# Side-chain replacements in a nanobody against a Crp/Fnr regulator

The target was a Crp/Fnr family transcriptional regulator from Pseudomonadota: MKREKTTPSIPSLKQITPFDLLDNPCLHRLVAASRLVRADRGEILIQADEISNCVHVVLDGEVKCLLLAPSGNEKLIRIAGPGEIFGEEAALLGRPAMAMAQASRNTRLLHVPIALIREAMASVPSFAEAMTTRLAAASYEMMLHMQLCIQLSSTQRVAQYLSQLAPEGVEHAEIHLANDKQTIAAQLNLTPETFSRVLSRFVRDGLVTPQGRRSLMLDNLPQLRRAAAH

The starting binder was a 122-residue nanobody: QVQLQESGGGLVQPGGSLRLSCSASGSLSSMTLVGWYRQALGKQRELVANILRTGLTNYIDSVKGRFTISRDNAKNMVYLQMNSLKPEDTAVYFCNALNLYDKEDGKAAEYWGQGTQVTVSS

Predicted complex (target, then binder):
């Protein structure tokens, strides 16, 4: 991680929410204790499991926050652009970073020690409220992300399960379920309600037609298999 | 303040395609969630598709596999590619953007476009 020799001026930081809520003496203390960092595209700013005692303020550029899946794939969970901050949750908790932070283009950032952030929160109630609101927004965004990820996974699991019951190379097939809905949902690590919701979606989309208690017509196997793959 | 303006609506035959565009007057890159809603005559406005800042997409069941949402933050544009259109897709389509933490006042803000009519009929 590259360190720039010059410290950004107070006017630069004062233009960034929530630092614009701090008076000049407070901003001087923050800037004096902070380090300016430059990162080239692709450079890793925070390793997963790294302990950081800083909040990172993006002055210019862009940073991606990535979780590493067990398969080795990276999952993008957050983007921070100019005037945005990241790493505050781990720093406030005194915990290792859960996500890797990587510059997606040439980036300049300010490393602000968490001790000074806490001091500002203690002395400036509006700054504390702004930091709390930021954390609330970040939490809500993560829940939106999780909601969408769960939905995609559920659709894939059900599509894969149904399509594997049919012969390869056919456009349609009647299949029979060996188990009840509750058992199938458990096999797929889904609630019965989620399994029913996905199945109803496939019926509405014309992929599946109920034929009886445990009998289904798979009306468009190519499309169902595409849903299993995505 | 962000203003959204839709374009690309019109009349199309069943099985046809349309591409809706939404231009934003401000920075789209800070918007947490951007999407398309639609409102058919006599019905409530419903979500069609949305896309998170990270690129993760979501679609309602009736359009999945036929519609594709994308966002181009550099151009401040959101797109909805609509293929295999059906008469039941007929509605006014609205662009929507949600910012959970506005850089200027730290509050959530939601923006709506004026809407563009899509009509699918033979």
């Amino acid at each position: 991680m590259k360190r720039e020799k010059t410290t950004p001026s107070i006017p630069s930081l004062k233009q960034i929410t929530p630092f614009d809520l701090l008076d000049n003496p407070c901003l001087h203390r923050l800037v004096a204790a902070s380090r300016l960092v430059r990162a080239d595209r692709g450079e890793i700013l925070i390793q997963a499991d790294e302990i950081s005692n800083c909040v990172h303020v993006v002055l210019d550029g862009e940073v991606k926050c990535l979780l590493l899946a067990p398969s080795g794939n990276e999952k993008l969970i957050r983007i921070a652009g100019p005037g945005e901050i990241f790493g505050e949750e781990a720093a406030l908790l005194g915990r290792p970073a859960m996500a890797m932070a990587q510059a997606s283009r040439n980036t300049r950032l300010l490393h602000v020690p968490i001790a000074l952030i806490r001091e500002a929160m203690a002395s400036v109630p509006s700054f504390a409220e702004a930091m709390t609101t930021r954390l609330a927004a970040a939490s809500y965004e993560m829940m939106l992300h999780m909601q969408l990820c769960i939905q995609l996974s559920s659709t894939q699991r059900v599509a894969q399960y149904l399509s594997q019951l049919a012969p390869e190379g056919v456009e349609h097939a009647e299949i029979h379920l060996a188990n009840d809905k509750q058992t199938i949902a458990a096999q797929l690590n889904l609630t019965p309600e989620t399994f029913s919701r996905v199945l109803s979606r496939f019926v509405r989309d014309g992929l599946v037609t109920p034929q009886g208690r445990r009998s289904l017509m798979l009306d468009n196997l190519p499309q169902l298999r595409r849903a299993a793959a995505h | 303040q962000v203003q959204l303006q839709e374009s690309g609506g019109g009349l199309v035959q069943p099985g046809g395609s349309l591409r809706l565009s939404c231009s934003a007057s401000g920075s789209l890159s800070s918007m947490t969630l951007v999407g398309w809603y639609r409102q058919a005559l006599g019905k409530q406005r419903e979500l069609v598709a949305n896309i998170l800042r990270t690129g993760l997409t979501n679609y309602i069941d009736s359009v999945k596999g036929r519609f594709t949402i994308s966002r181009d933050n550099a151009k401040n544009m959101v797109y909805l590619q609509m293929n295999s259109l059906k008469p039941e897709d007929t509605a006014v389509y609205f662009c929507n953007a949600l910012n959970l933490y506005d850089k200027e006042d730290g509050k959530a803000a939601e923006y709506w476009g004026q809407g563009t009519q899509v009509t699918v009929s033979s």

The site combined a helical stretch of the target (T133 to C149), strand residues (L76 to I79, E84), loop residues (E62, G81, P82, R105) and other helical positions (Q15, R201, R204).

Every structure and binding effect described here was computed, not measured. Each mutant was compared with the baseline, the best design up to that point. Numbering runs sequentially along each chain.

## 1. L52F and L56K

Both replacements changed CDR2 leucines, whose contacts were unknown because the starting binder had no reliable pose. Seemingly, the mutant's predicted affinity was lower than the baseline's. It too lacked a reliable pose, so no contacts explained the result. The leucines stayed.

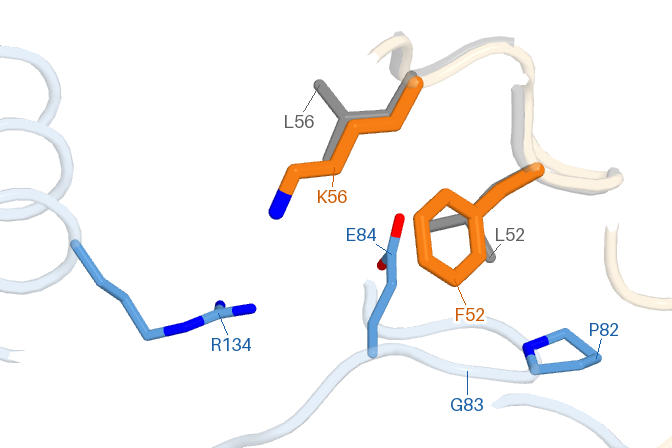
L52F and L56K near target P82, E84 and R134, with the old binder laid onto the new pose, old side chains gray, new ones orange and target residues blue. Here and below, any dashes link polar atoms that lie close in one sampled model; the discussion ignores those that don't recur across predictions.

## 2. L28R and N58S

Neither L28 in CDR1 nor N58 in CDR2 had assignable contacts. The binder with L28R and N58S was predicted to outbind the baseline by far. A pose emerged in which R28 grazed target P82 and S58 rested against target L148. Such modest contacts hardly explained the gain, and neither replacement could be credited alone. Both were carried forward.

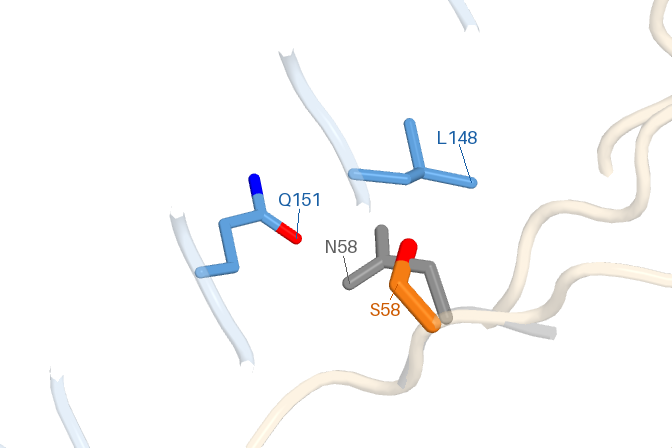
N58S with target L148 and Q151.

## 3. L98E and L100I

In CDR3, L98 brushed target L144, while L100 lay against target A137, Y140 and E141. All told, the mutant was predicted to bind much more weakly. The pose became unreliable. Glutamate may have put a charge beside a nonpolar surface, or isoleucine's earlier branch may have fitted the helix poorly. Both were discarded.

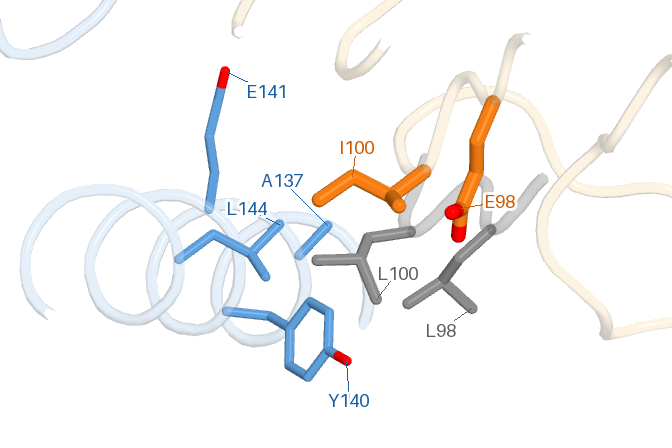
L100I and L98E with target A137, Y140, E141 and L144.

## 4. D102V and K103V

The charged CDR3 residues D102 and K103 had no persistent target contacts. This pair of replacements was expected to strengthen the complex. V103 settled against target T133, while V102 still had no steady partner. A small nonpolar side chain plausibly suited threonine's methyl group, although removing the charges could also have mattered. This became the baseline.

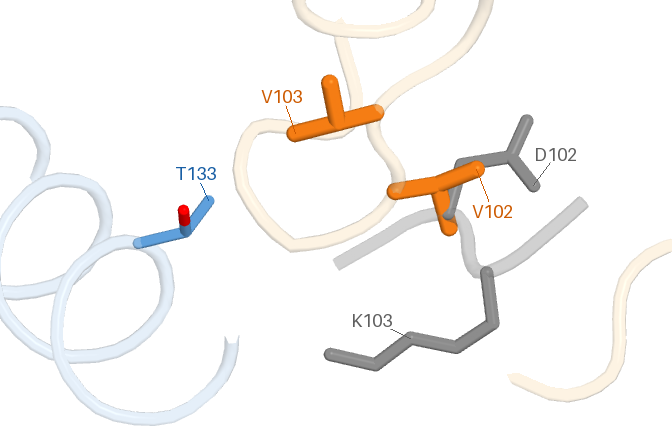
K103V and D102V with target T133, the old binder laid onto the new pose.

## 5. L100Q and Y101K

In CDR3, L100 touched target A137, Y140 and E141. Y101 covered target R134, A137, A138 and E141, and hydrogen-bonded to E141. The modeled complex suggested that these replacements greatly loosened binding. No dependable pose remained. Flexible polar side chains probably covered the alanine-bearing helix face less well than leucine and an aromatic ring. Neither was kept.

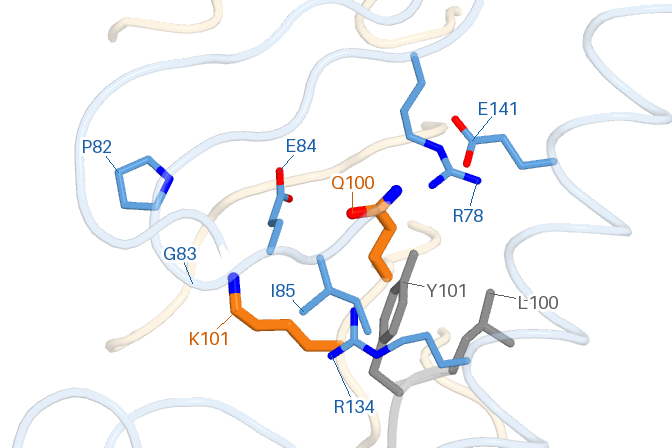
Y101K and L100Q with target R78, E84, R134 and E141.

## 6. S30Y and E104I

Neither S30 in CDR1 nor E104 in CDR3 touched the target consistently. The predictions made this mutant a likely improvement. Y30 lay against target E62, I79, G81 and P82 and hydrogen-bonded to E62 and R105, while I104 found no steady partner. Tyrosine offers a flat ring for packing and a hydroxyl for charged neighbors, making it the likelier contributor, though it was not tested alone. Both joined the baseline.

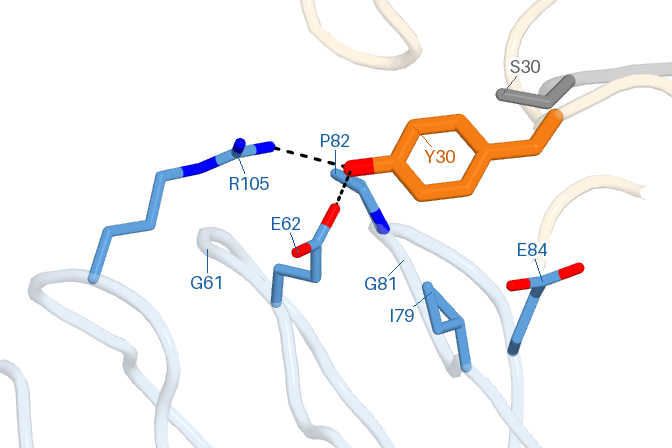
S30Y with target E62, I79, G81, P82 and R105.

## 7. Y30W and S58T

Y30 held its CDR1 patch through packing and hydrogen bonds, and S58 in CDR2 touched target L148. The mutant's computed affinity appeared lower than the baseline's. T58 still met L148. W30 kept the packing and added target A80, but lost the bonds to target E62 and R105, suggesting that extra ring area could not replace the hydroxyl. Binder S29 also left target E84, and framework D61 lost its salt bridge to target R201. The baseline stood.

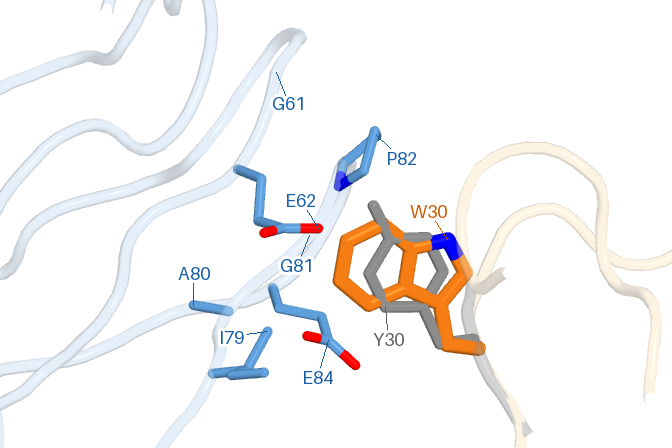
Y30W with target E62, I79, A80, G81 and P82.

## 8. R28I and Y101F

In this baseline, CDR1's R28 touched target Q15 and hydrogen-bonded to its backbone, while CDR3's Y101 bonded to target E141. The binder with R28I and Y101F was predicted to fall far short of the baseline. I28 made no steady contact, F101 packed as before without the hydrogen bond, and binder S29 left target E84. Removing polar anchors from both loops probably contributed. The pair was dropped.

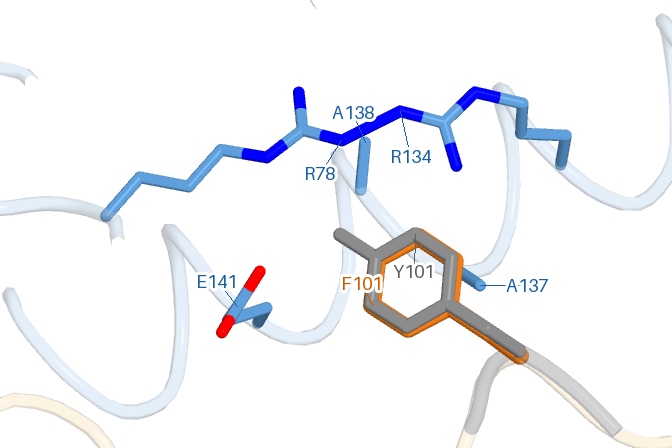
Y101F with target R134, A137, A138 and E141.

## 9. R28Q and Y101W

These replacements again changed the binder's partners for target Q15 and E141. Overall, the mutant was predicted to bind far more weakly. Q28 only skimmed target P82, perhaps lacking arginine's reach. W101 hydrogen-bonded to E141 but no longer packed against it, and binder S29 again left target E84. Keeping that hydrogen bond was evidently not enough here, and neither replacement was retained.

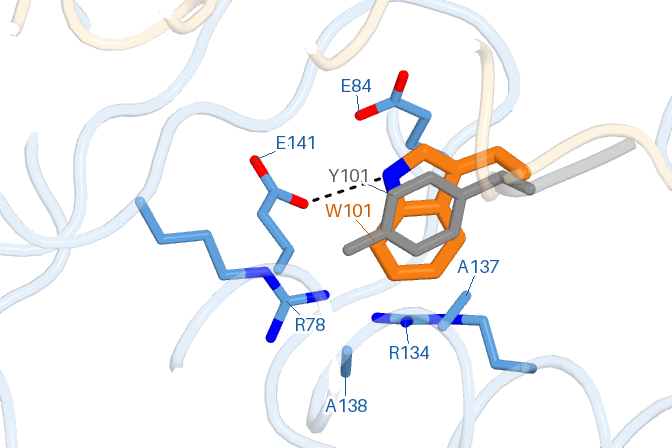
Y101W with target R134, A137, A138 and E141.

## 10. T32F and S58V

T32 in CDR1 sat against target E141, and S58 in CDR2 against target L148. These replacements were expected to weaken the complex greatly. V58 kept its contact, but F32 scarcely reached E141. Binder Y30 lost target E62, and S29 lost target E84, so the bulky ring may have displaced CDR1. The baseline was unchanged.

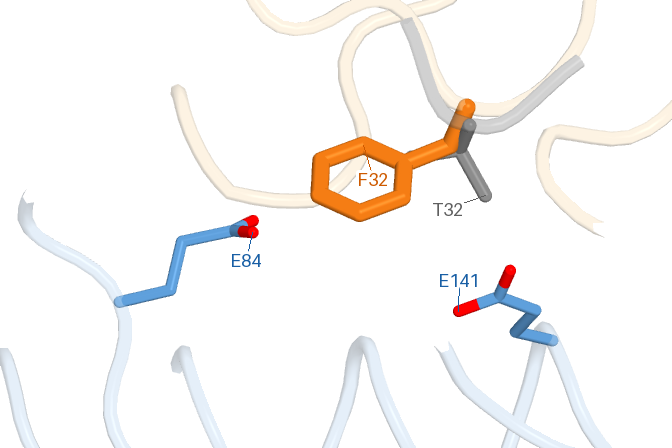
T32F with target E84 and E141.

## 11. L52E and V103R

L52 in CDR2 lay against target L144, H145 and L148, and V103 in CDR3 against target T133. The modeled complex suggested essentially unchanged binding. E52 retained only L148, while R103 kept T133 and formed a salt bridge with target E129. Elsewhere, binder L33 reached target L144 and T54 reached target I79, but binder D61 lost target R201. Gains and losses may have canceled. The baseline stayed.

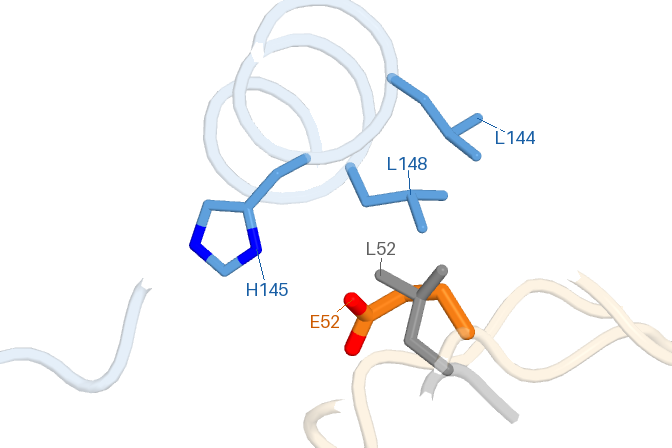
L52E with target L144, H145 and L148.

## 12. S29T and L56F

S29 in CDR1 touched target E84, and L56 in CDR2 nestled against target H145, L148 and C149. The mutant was likely a large setback, according to the predictions. T29 lost steady contact, and F56 traded target L148 for L152. Binder R53 gained target I79, but Y30 lost its bond to target R105. Either larger side chain might have disturbed a close fit. Neither was adopted.

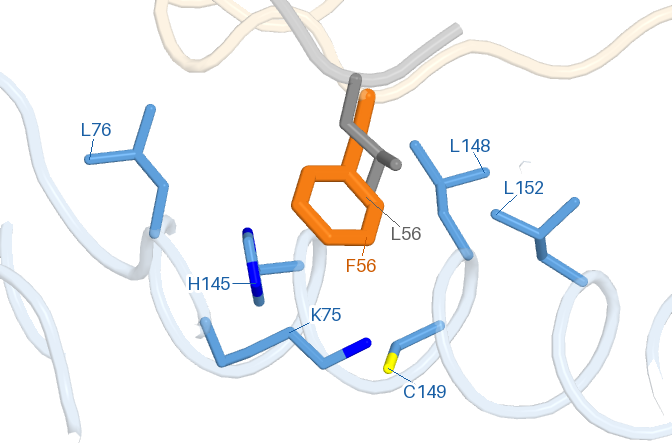
L56F with target H145, L148, C149 and L152.

## 13. L56A and Y101F

Binder L56 packed against target H145, L148 and C149, while Y101 bonded to target E141. Seemingly, the mutant's predicted affinity was far below the baseline's. A56 only grazed H145 and L148, and F101 again packed without the hydrogen bond. Together with L56F, this hinted that leucine's size suited position 56, although neither mutant isolated it. Both replacements were set aside.

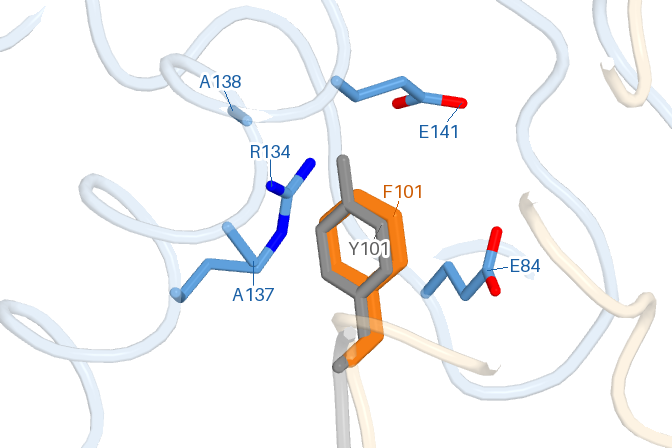
Y101F with target E84, R134, A137, A138 and E141.

## 14. R28I and Y30S

In CDR1, R28 bonded to target Q15, and Y30 to target E62 and R105. The binder with R28I and Y30S was predicted to underperform the baseline. I28 had no steady partner, S30 merely brushed target E84, and the pose shifted. Other losses included binder S29's contact with target E84, R53's salt bridge to target E141 and D61's packing against target R201. CDR1 probably helped orient the whole binder. The baseline was retained.

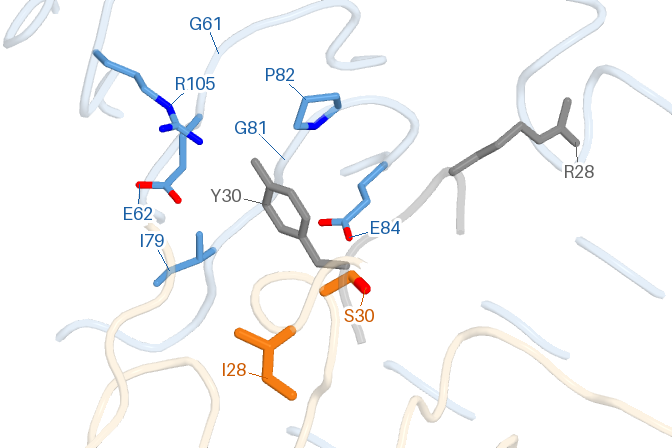
Y30S and R28I with target E62, I79, P82, E84 and R105.

## 15. Y30G and Y101F

Binder Y30 covered the patch around target P82, and Y101 covered the helix around target A137. All told, the mutant was predicted to bind more weakly. G30 made only slight contact with target E84, and F101 lost both target R134 and the bond to target E141. Binder R53 gained target I79, apparently too little to compensate. Both tyrosines stayed.

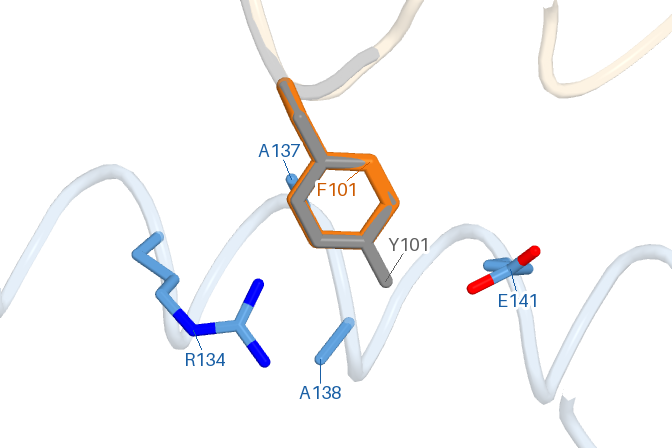
Y101F with target R134, A137, A138 and E141.

## The resulting design

The best design was mutant 6, carrying L28R, S30Y, N58S, D102V, K103V and E104I: QVQLQESGGGLVQPGGSLRLSCSASGSRSYMTLVGWYRQALGKQRELVANILRTGLTSYIDSVKGRFTISRDNAKNMVYLQMNSLKPEDTAVYFCNALNLYVVIDGKAAEYWGQGTQVTVSS

It was predicted to bind far better than the start, with moderate confidence in the interface.

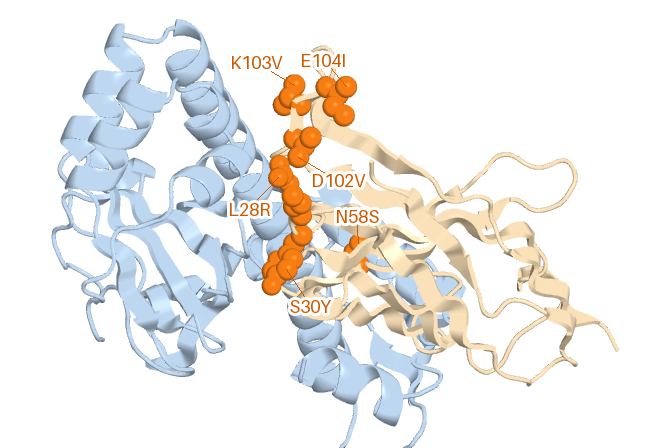
The whole final complex, with the target pale blue, the binder pale orange and side chains that differ from the start as orange spheres.

## What this target wanted

Because replacements came in pairs, preferences at single positions remained inferences. The predictions favored tyrosines that both packed and hydrogen-bonded: binder Y30 at target E62, P82 and R105, and binder Y101 at target R134 to E141. They also favored leucines at binder positions 56 and 100 against the helix, a long arginine at 28 reaching target Q15, and small polar residues at 29, 32 and 58.

Binder R53 formed salt bridges with target E84 and E141, and binder D61 with target R201 and R204, although neither was varied. Binder positions 52 and 103 seemed more tolerant, accepting charges when changed together, while 102 and 104 made no steady contact.

The predictions argued against replacing either tyrosine, even with another aromatic residue, adding bulk at 29 or 32, resizing L56, or putting charges at 98 or 101.